# Substitutions in an antibody against an Acinetobacter DUF2283 protein

The target, a DUF2283 domain-containing protein from Acinetobacter: MNIIYRNDTDKVIRVFIEPSTDEFFLNKNDEIKIVCNSLESISEISHTYNNESIIIWLPRSTKGTVFINDVHVESLTESRYW

The starting antibody Fv: VH: QVQLQESGPGLVKPSQTLSLTCSFSGFSMDDIFAAVGWIRQPSGKGLEWLAHIYRYDVTLYNPSLKSRLTISKDTSKNQVSLKITSVTAADTAVYFCAHTDRLRPEKLYWGQGTLVTVSS VL: DIQMTQSTSSLSASVGDRVTITCRASQSLSYGLNWYQQKPGKAVKLLIYYVSNLQSGVPSRFSGSGSGTDYTLTISSLQQEDFATYFCQQSYTPPFTFGQGTKLEIK

The two are predicted to dock like this:
């Protein structure tokens, strides 16, 4: 499953991935993609929106690969079990 | 009001394990975005980040020391502990614990620090 | 690992001077850059978070700026109490490394 967000605002948006405790910064027009092959349905994911932040809640023990603007970035979501 | 206080042995012999405790008030490690970290400062030198611990037992370690570090928490006692194994004179430093809220980075609080000397 | 470099280890200035302290990252940081003040015998104090946000209780003569790899802390009119060591830290990706520090000495 691919989870994709784009920041269309003029502000930097922080993206948190939980429970892995990842944080990423999205500048204007940046796109984050999270690839979680173990997820079968979007209903397994919840979101919290705060001022200038998005929190993505994954099920425990969910691994995912993170890309910013199609470039792979290191993450705790990829490297650790949660 | 957030407060943190470090406690440690003061003096440790080489090759032993250094154990530090951070006791705090004004927040709980049950808070979803609570974080506690350890930073050290050798005399006359800069600050070196050591480790962080978060609510879901997530631990992050400085890779240069990772094999020697263990961070743990006791949420009911409002304590976070750090252990450093196989210490040498290079581990002599002032050790600080610090708290931040990951959503609210302006909520950052440091303890006063505790000196640990590694000497025969 | 992202290395943080403060190329000036010490600076001397007079009360009333404008002082600029620089910090360079080995790779681009988004907004994950903080500035700290450390005085002897006192707790480390957060001055600036996310490059340019002034912490509550910090005098307005302090400001931060920068982007990419280059960041600055500016004190617009130096005061006697500003004698301290100043550190930058990247909070973008672990390990959360610090600059070596810049000691500001008041004439």
């Amino acid at each position: 499953m691919n989870i994709i967000y784009r920041n269309d605002t003029d502000k930097v948006i922080r993206v948190f991935i939980e429970p892995s405790t990842d944080e990423f910064f999205l500048n204007k027009n940046d796109e984050i993609k999270i690839v979680c092959n173990s997820l079968e349905s979007i209903s397994e994911i919840s979101h919290t929106y705060n001022n200038e932040s998005i929190i993505i809640w994954l099920p425990r023990s969910t691994k995912g690969t993170v890309f910013i603007n199609d470039v792979h970035v290191e993450s705790l979501t990829e490297s650790r079990y949660w | 009001q957030v407060q943190l206080q470090e406690s440690g042995p003061g003096l440790v012999k080489p090759s032993q394990t250094l154990s530090l405790t951070c006791s705090f008030s004004g927040f709980s490690m049950d808070d979803i975005f609570a974080a506690v970290g350890w930073i050290r400062q050798p005399s006359g030198k800069g600050l070196e980040w050591l480790a962080h611990i978060y609510r879901y037992d997530v631990t992050l370690y400085n890779p240069s020391l990772k094999s020697r570090l263990t961070i743990s928490k006791d949420t009911s006692k409002n304590q976070v502990s750090l252990k450093i194994t196989s210490v040498t004179a290079a581990d002599t430093a002032v050790y600080f614990c610090a708290h931040t809220d990951r959503l609210r980075p302006e909520k950052l609080y440091w303890g006063q620090g505790t000196l640990v000397t590694v000497s025969s | 690992d992202i290395q943080m470099t403060q190329s000036t280890s010490s600076l001397s200035a007079s009360v009333g001077d404008r002082v600029t302290i620089t910090c360079r990252a080995s790779q681009s940081l988004s907004y994950g850059l903080n500035w700290y003040q450390q005085k002897p015998g006192k707790a480390v104090k957060l001055l600036i978070y996310y490059v340019s946000n002034l912490q509550s209780g910090v005098p307005s003569r302090f400001s931060g700026s920068g982007s990419g790899t280059d960041y600055t802390l500016t004190i617009s009119s130096l005061q006697q109490e500003d004698f301290a060591t100043y550190f930058c830290q990247q909070s973008y990706t672990p390990p959360f490394t610090f600059g070596q520090g810049t000691k500001l000495e008041i004439k």

The site lies mostly on the target's strands, where nonpolar Phe16, Phe25, Ile55 and Trp57 mix with Thr21 and the charged Arg14 and Glu18. Loops supply Val12, Pro19, Asn27, Arg80 and Trp82, and a helix adds Leu76.

Antibody residues are marked VH or VL, and unmarked residues belong to the target. Numbering is sequential along each chain. Every structure and binding outcome here comes from computation, and none is measured.

## VL Y50H

Q: VL Tyr50, in CDR-L2, hydrogen-bonds to Arg14 and rests against both it and Phe25. Is histidine here harmful or helpful?

A: Helpful, the prediction says. VL His50 still lies against Arg14 but gives up the hydrogen bond and Phe25, so the contacts do not explain the gain. This candidate becomes the current lead.

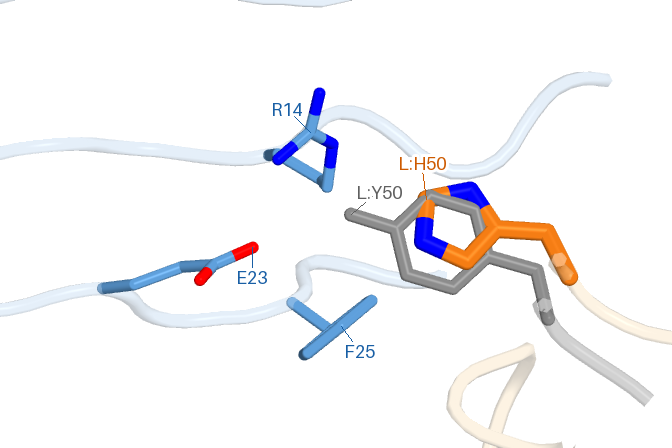
VL Y50H with the target's Arg14, Glu23 and Phe25; in close-ups, the old side chain is gray, the new one orange and target residues blue. These views use one predicted model apiece and draw its polar contacts as dashes; the discussion ignores those that don't recur across predictions.

## VH R102W

Q: VH Arg102, in CDR-H3, forms a salt bridge with Glu18, makes a backbone hydrogen bond to Arg14 and touches Thr21. Does tryptophan improve on the current lead?

A: No, predicted binding declines sharply, and the candidate cannot be placed reliably on the target. A bulky, neutral ring cannot replace the charge pairing with Glu18, which is the likely cost.

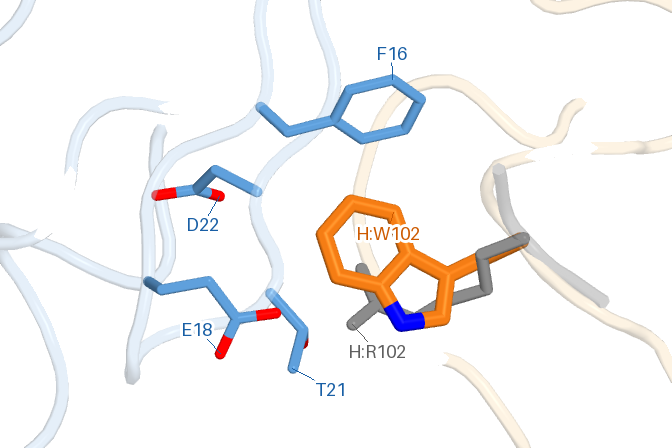
VH R102W near the target's Phe16, Glu18, Thr21 and Asp22.

## VL Y31A/S91V

Q: In the current lead, VL Tyr31 of CDR-L1 contacts Val12, while VL Ser91 of CDR-L3 only grazes Phe25. Do alanine and valine, respectively, make the antibody bind better?

A: Yes, computed binding goes up, and both substitutions are kept. VL Ala31 meets Val12 and Phe25, while VL Val91 remains at the fringe of Phe25. Removing the large ring may let CDR-L1 settle closer, though either change could be responsible.

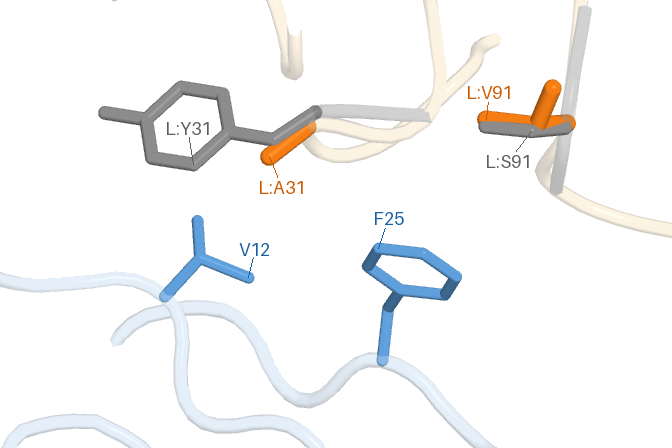
VL Y31A/S91V beside the target's Val12 and Phe25.

## VH L60F/L103Q

Q: VH Leu60, in CDR-H2, has no consistent partner in the current lead. VH Leu103, in CDR-H3, sits against Phe16 and Ile55 and makes a backbone hydrogen bond to Arg14. With phenylalanine and glutamine in their places, does binding get worse or better?

A: Far worse, by prediction, with no dependable bound arrangement. Polar glutamine probably suits that nonpolar patch poorly, but the larger phenylalanine may also interfere.

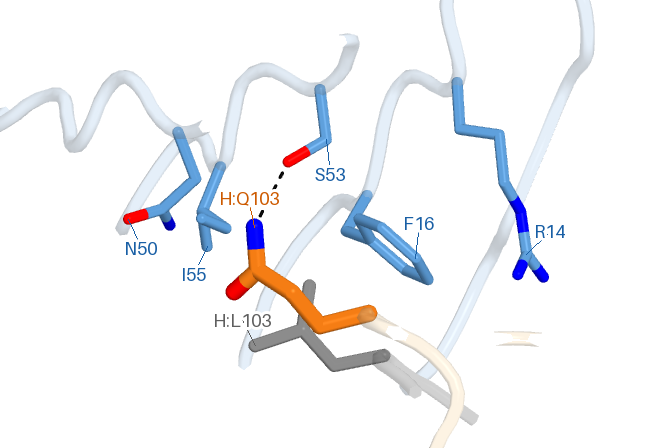
VH L103Q among the target's Arg14, Phe16, Ser53 and Ile55.

## VL S30L/H50Y

Q: VL Ser30, in CDR-L1, touches Phe25 and hydrogen-bonds to Asn27, and VL His50 leans on Arg14. If we swap in leucine at the first and restore tyrosine at the second, does the antibody hold on any differently?

A: Yes, its modelled hold weakens. VL Leu30 touches Phe25 and Asn27 without the hydrogen bond, while VL Tyr50 recovers its original contacts. Undoing a favorable substitution plausibly costs something, and the lost bond to Asn27 may add to it.

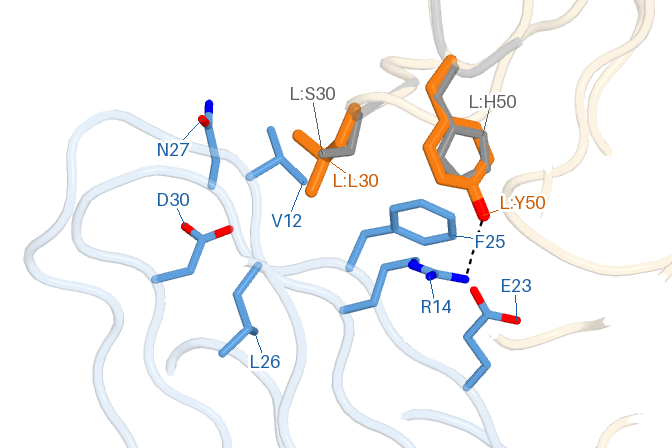
VL S30L/H50Y with target residues including Arg14, Phe25 and Asn27.

## VH Y56V/P105S

Q: VH Tyr56, in CDR-H2, lies against Pro19, and VH Pro105, in CDR-H3, against Arg14. Is replacing them with valine and serine harmful or helpful?

A: Very harmful, according to the computation. VH Val56 contacts Trp82 instead of Pro19, and VH Ser105 hydrogen-bonds to Arg14. Losing the ring against Pro19, or the stiffness proline gives CDR-H3, may outweigh these new contacts.

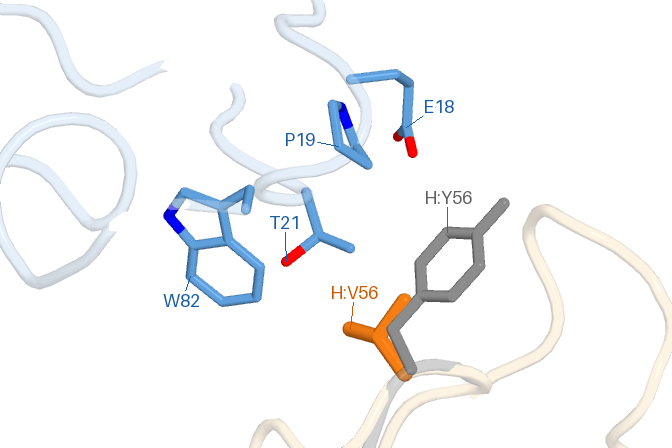
VH Y56V near the target's Glu18, Pro19, Thr21 and Trp82.

## VH I32W/L103T

Q: VH Ile32, in CDR-H1, contacts Trp57, while VH Leu103 covers Phe16 and Ile55 and has its backbone bond to Arg14. Does a candidate with tryptophan and threonine there improve on the current lead?

A: No, expected binding declines. VH Trp32 stays on Trp57, and VH Thr103 keeps Arg14 and Phe16 but loses Ile55. New contacts from VH Phe33 to Glu18 and VH Arg102 to Phe16 do not compensate. Threonine may be too small and polar, although its effect is not isolated.

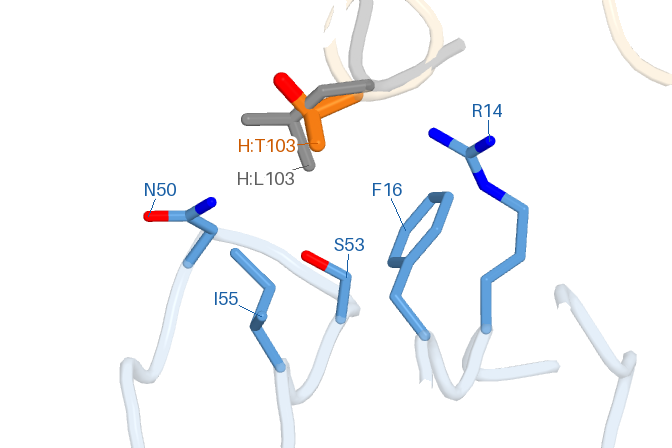
VH L103T among the target's Arg14, Phe16, Ser53 and Ile55.

## VH P105Y/VL Y92I

Q: VH Pro105 rests on Arg14, and VL Tyr92, in CDR-L3, on Phe25. Do tyrosine at the first and isoleucine at the second make binding better?

A: No, predicted binding is much worse, and no trustworthy complex emerges. Crowding near Arg14 and the loss of an aromatic partner for Phe25 are both possible causes.

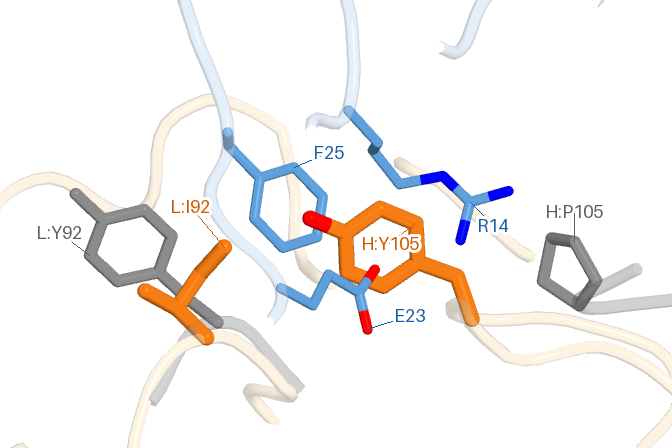
VH P105Y/VL Y92I laid onto the current lead's pose, with the target's Arg14, Glu23 and Phe25.

## VL A31E

Q: VL Ala31 nestles against Val12 and Phe25. Does binding get worse or better with glutamate?

A: Far worse, as modelled, and the antibody's placement becomes uncertain. Pressing a charge against nonpolar side chains would strip away its water without offering a partner in return.

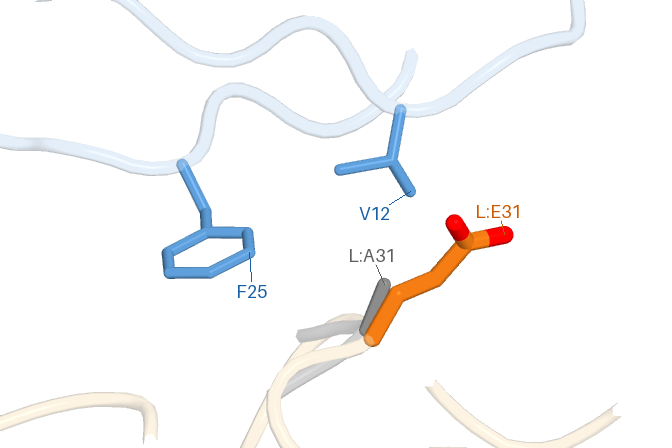
VL A31E beside the target's Val12 and Phe25.

## VH Y56W/VL A31L

Q: VH Tyr56 touches Pro19, and VL Ala31 touches Val12 and Phe25. If we swap in tryptophan and leucine, respectively, does the hold change?

A: Yes, the antibody is predicted to hold on better, and this becomes the current lead. VH Trp56 keeps Pro19, adding a hydrogen bond to Glu18 and a backbone one to Arg80. VL Leu31 retains both neighbors. Elsewhere, VH Leu60 reaches Leu76 and VH Arg102 reaches Phe16, while VH Leu103 leaves Ile55. The gain could come from the new bonds, fuller nonpolar packing, or both.

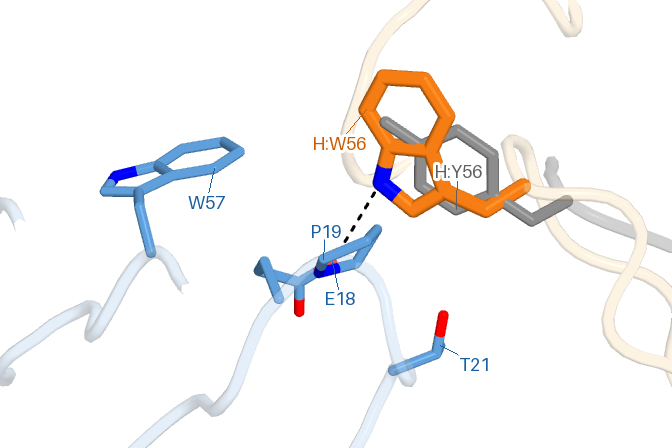
VH Y56W near the target's Glu18, Pro19, Thr21 and Trp57.

## VH L103Q

Q: VH Leu103 now contacts Phe16 and keeps its backbone bond to Arg14. Is glutamine, on its own, harmful or helpful?

A: Harmful, the prediction suggests. VH Gln103 preserves the backbone bond and adds a hydrogen bond to Ser53, but both it and VH Arg102 lose Phe16. Covering that ring appears to be worth more than the extra polar contact.

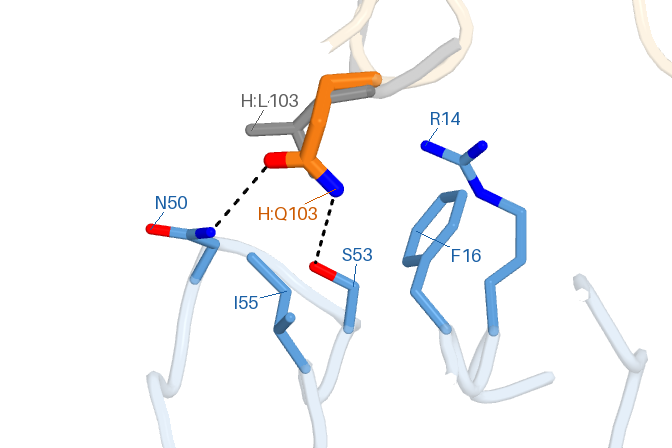
VH L103Q with the target's Arg14, Phe16, Asn50, Ser53 and Ile55.

## VH V58L/VL Y92E

Q: VH Val58, in CDR-H2, fits among Thr21, Arg80 and Trp82, and VL Tyr92 meets Phe25. Do leucine and glutamate there improve on the current lead?

A: No, computed binding falls steeply. VH Leu58 trades its neighbors for Leu76, which VH Leu60 loses, while VL Glu92 stays on Phe25. Leucine may fit poorly in valine's niche, and a charge probably suits Phe25 less than a ring does.

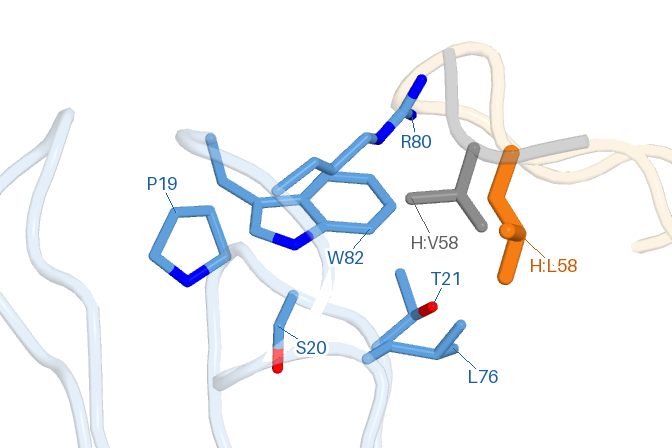
VH V58L among the target's Thr21, Leu76, Arg80 and Trp82.

## VL Y92K

Q: Now only VL Tyr92, against Phe25, changes. Does lysine make the antibody bind better?

A: No, it is expected to bind worse. VL Lys92 still touches Phe25, and VH Arg102 slips off Phe16. A flexible, charged chain seems a poor stand-in for an aromatic face.

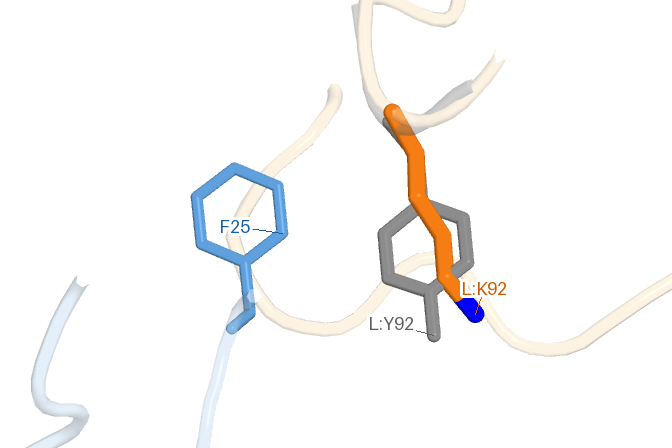
VL Y92K beside the target's Phe25.

## VH Y54T/VL Y92N

Q: VH Tyr54, in CDR-H2, rests on Thr21, as VL Tyr92 does on Phe25. Does binding get worse or better with threonine and asparagine?

A: Much worse, in the model. Both replacements keep their partners and VH Val58 gains Ser20, but VH Phe33 and VH Arg102 lose Phe16. The smaller side chains probably bury less surface, though their shares of the loss are unknown.

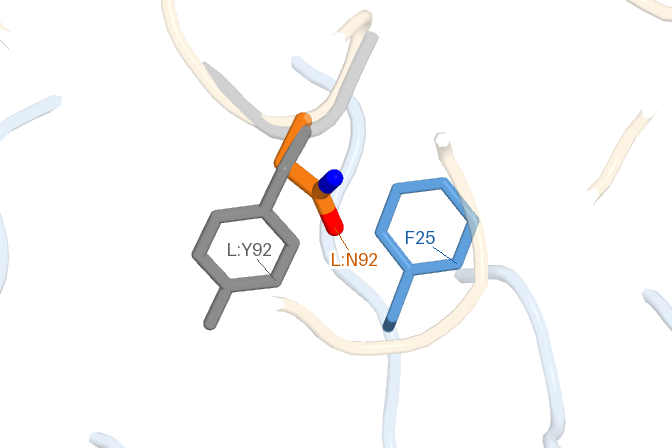
VL Y92N beside the target's Phe25.

## VL S30Y

Q: VL Ser30 contacts Phe25 and hydrogen-bonds to Asn27. If we swap in tyrosine, does the antibody hold on any differently?

A: Yes, its predicted hold is far weaker. VL Tyr30 touches both residues without the hydrogen bond, and VH Arg102 loses Phe16. Tyrosine's hydroxyl likely sits too far out to do serine's job.

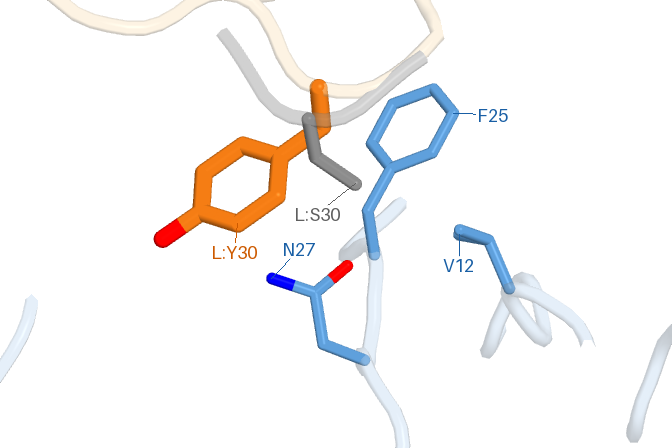
VL S30Y near the target's Val12, Phe25 and Asn27.

## What the target wants

The best design carries VH Y56W and VL Y31L/Y50H/S91V, and is predicted to bind far better than the start, with a confidently modelled interface.

Its sequence: VH: QVQLQESGPGLVKPSQTLSLTCSFSGFSMDDIFAAVGWIRQPSGKGLEWLAHIYRWDVTLYNPSLKSRLTISKDTSKNQVSLKITSVTAADTAVYFCAHTDRLRPEKLYWGQGTLVTVSS VL: DIQMTQSTSSLSASVGDRVTITCRASQSLSLGLNWYQQKPGKAVKLLIYHVSNLQSGVPSRFSGSGSGTDYTLTISSLQQEDFATYFCQQVYTPPFTFGQGTKLEIK

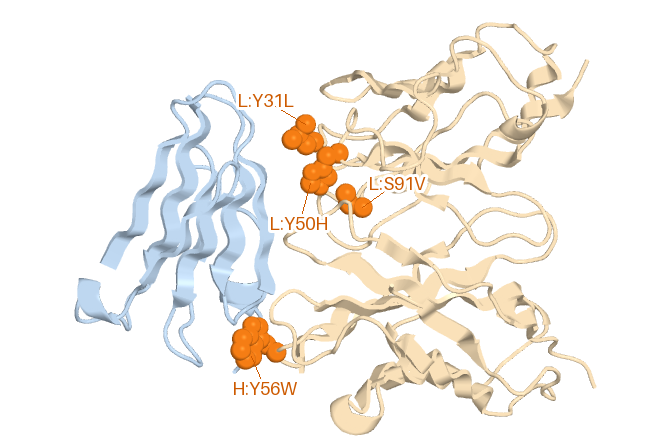
The final complex, with the target pale blue, the antibody pale orange and side chains that differ from the start as orange spheres.

In CDR-H3, the predictions favor a positive charge at VH Arg102 facing Glu18 and nonpolar VH Leu103 on Phe16, each with a backbone bond to Arg14. Around Phe25, they favor small, hydrogen-bonding VL Ser30, an aliphatic residue such as VL Leu31, and aromatic VL Tyr92. Beside Arg14, VL His50 is preferred to tyrosine.

Support for aromatic VH Tyr54 and VH Trp56, compact VH Val58 and rigid VH Pro105 is more tentative, since it comes only from paired substitutions. The predictions argue against charges next to Phe25, polar replacements over Phe16, bulk beside Asn27 and giving up the salt bridge to Glu18.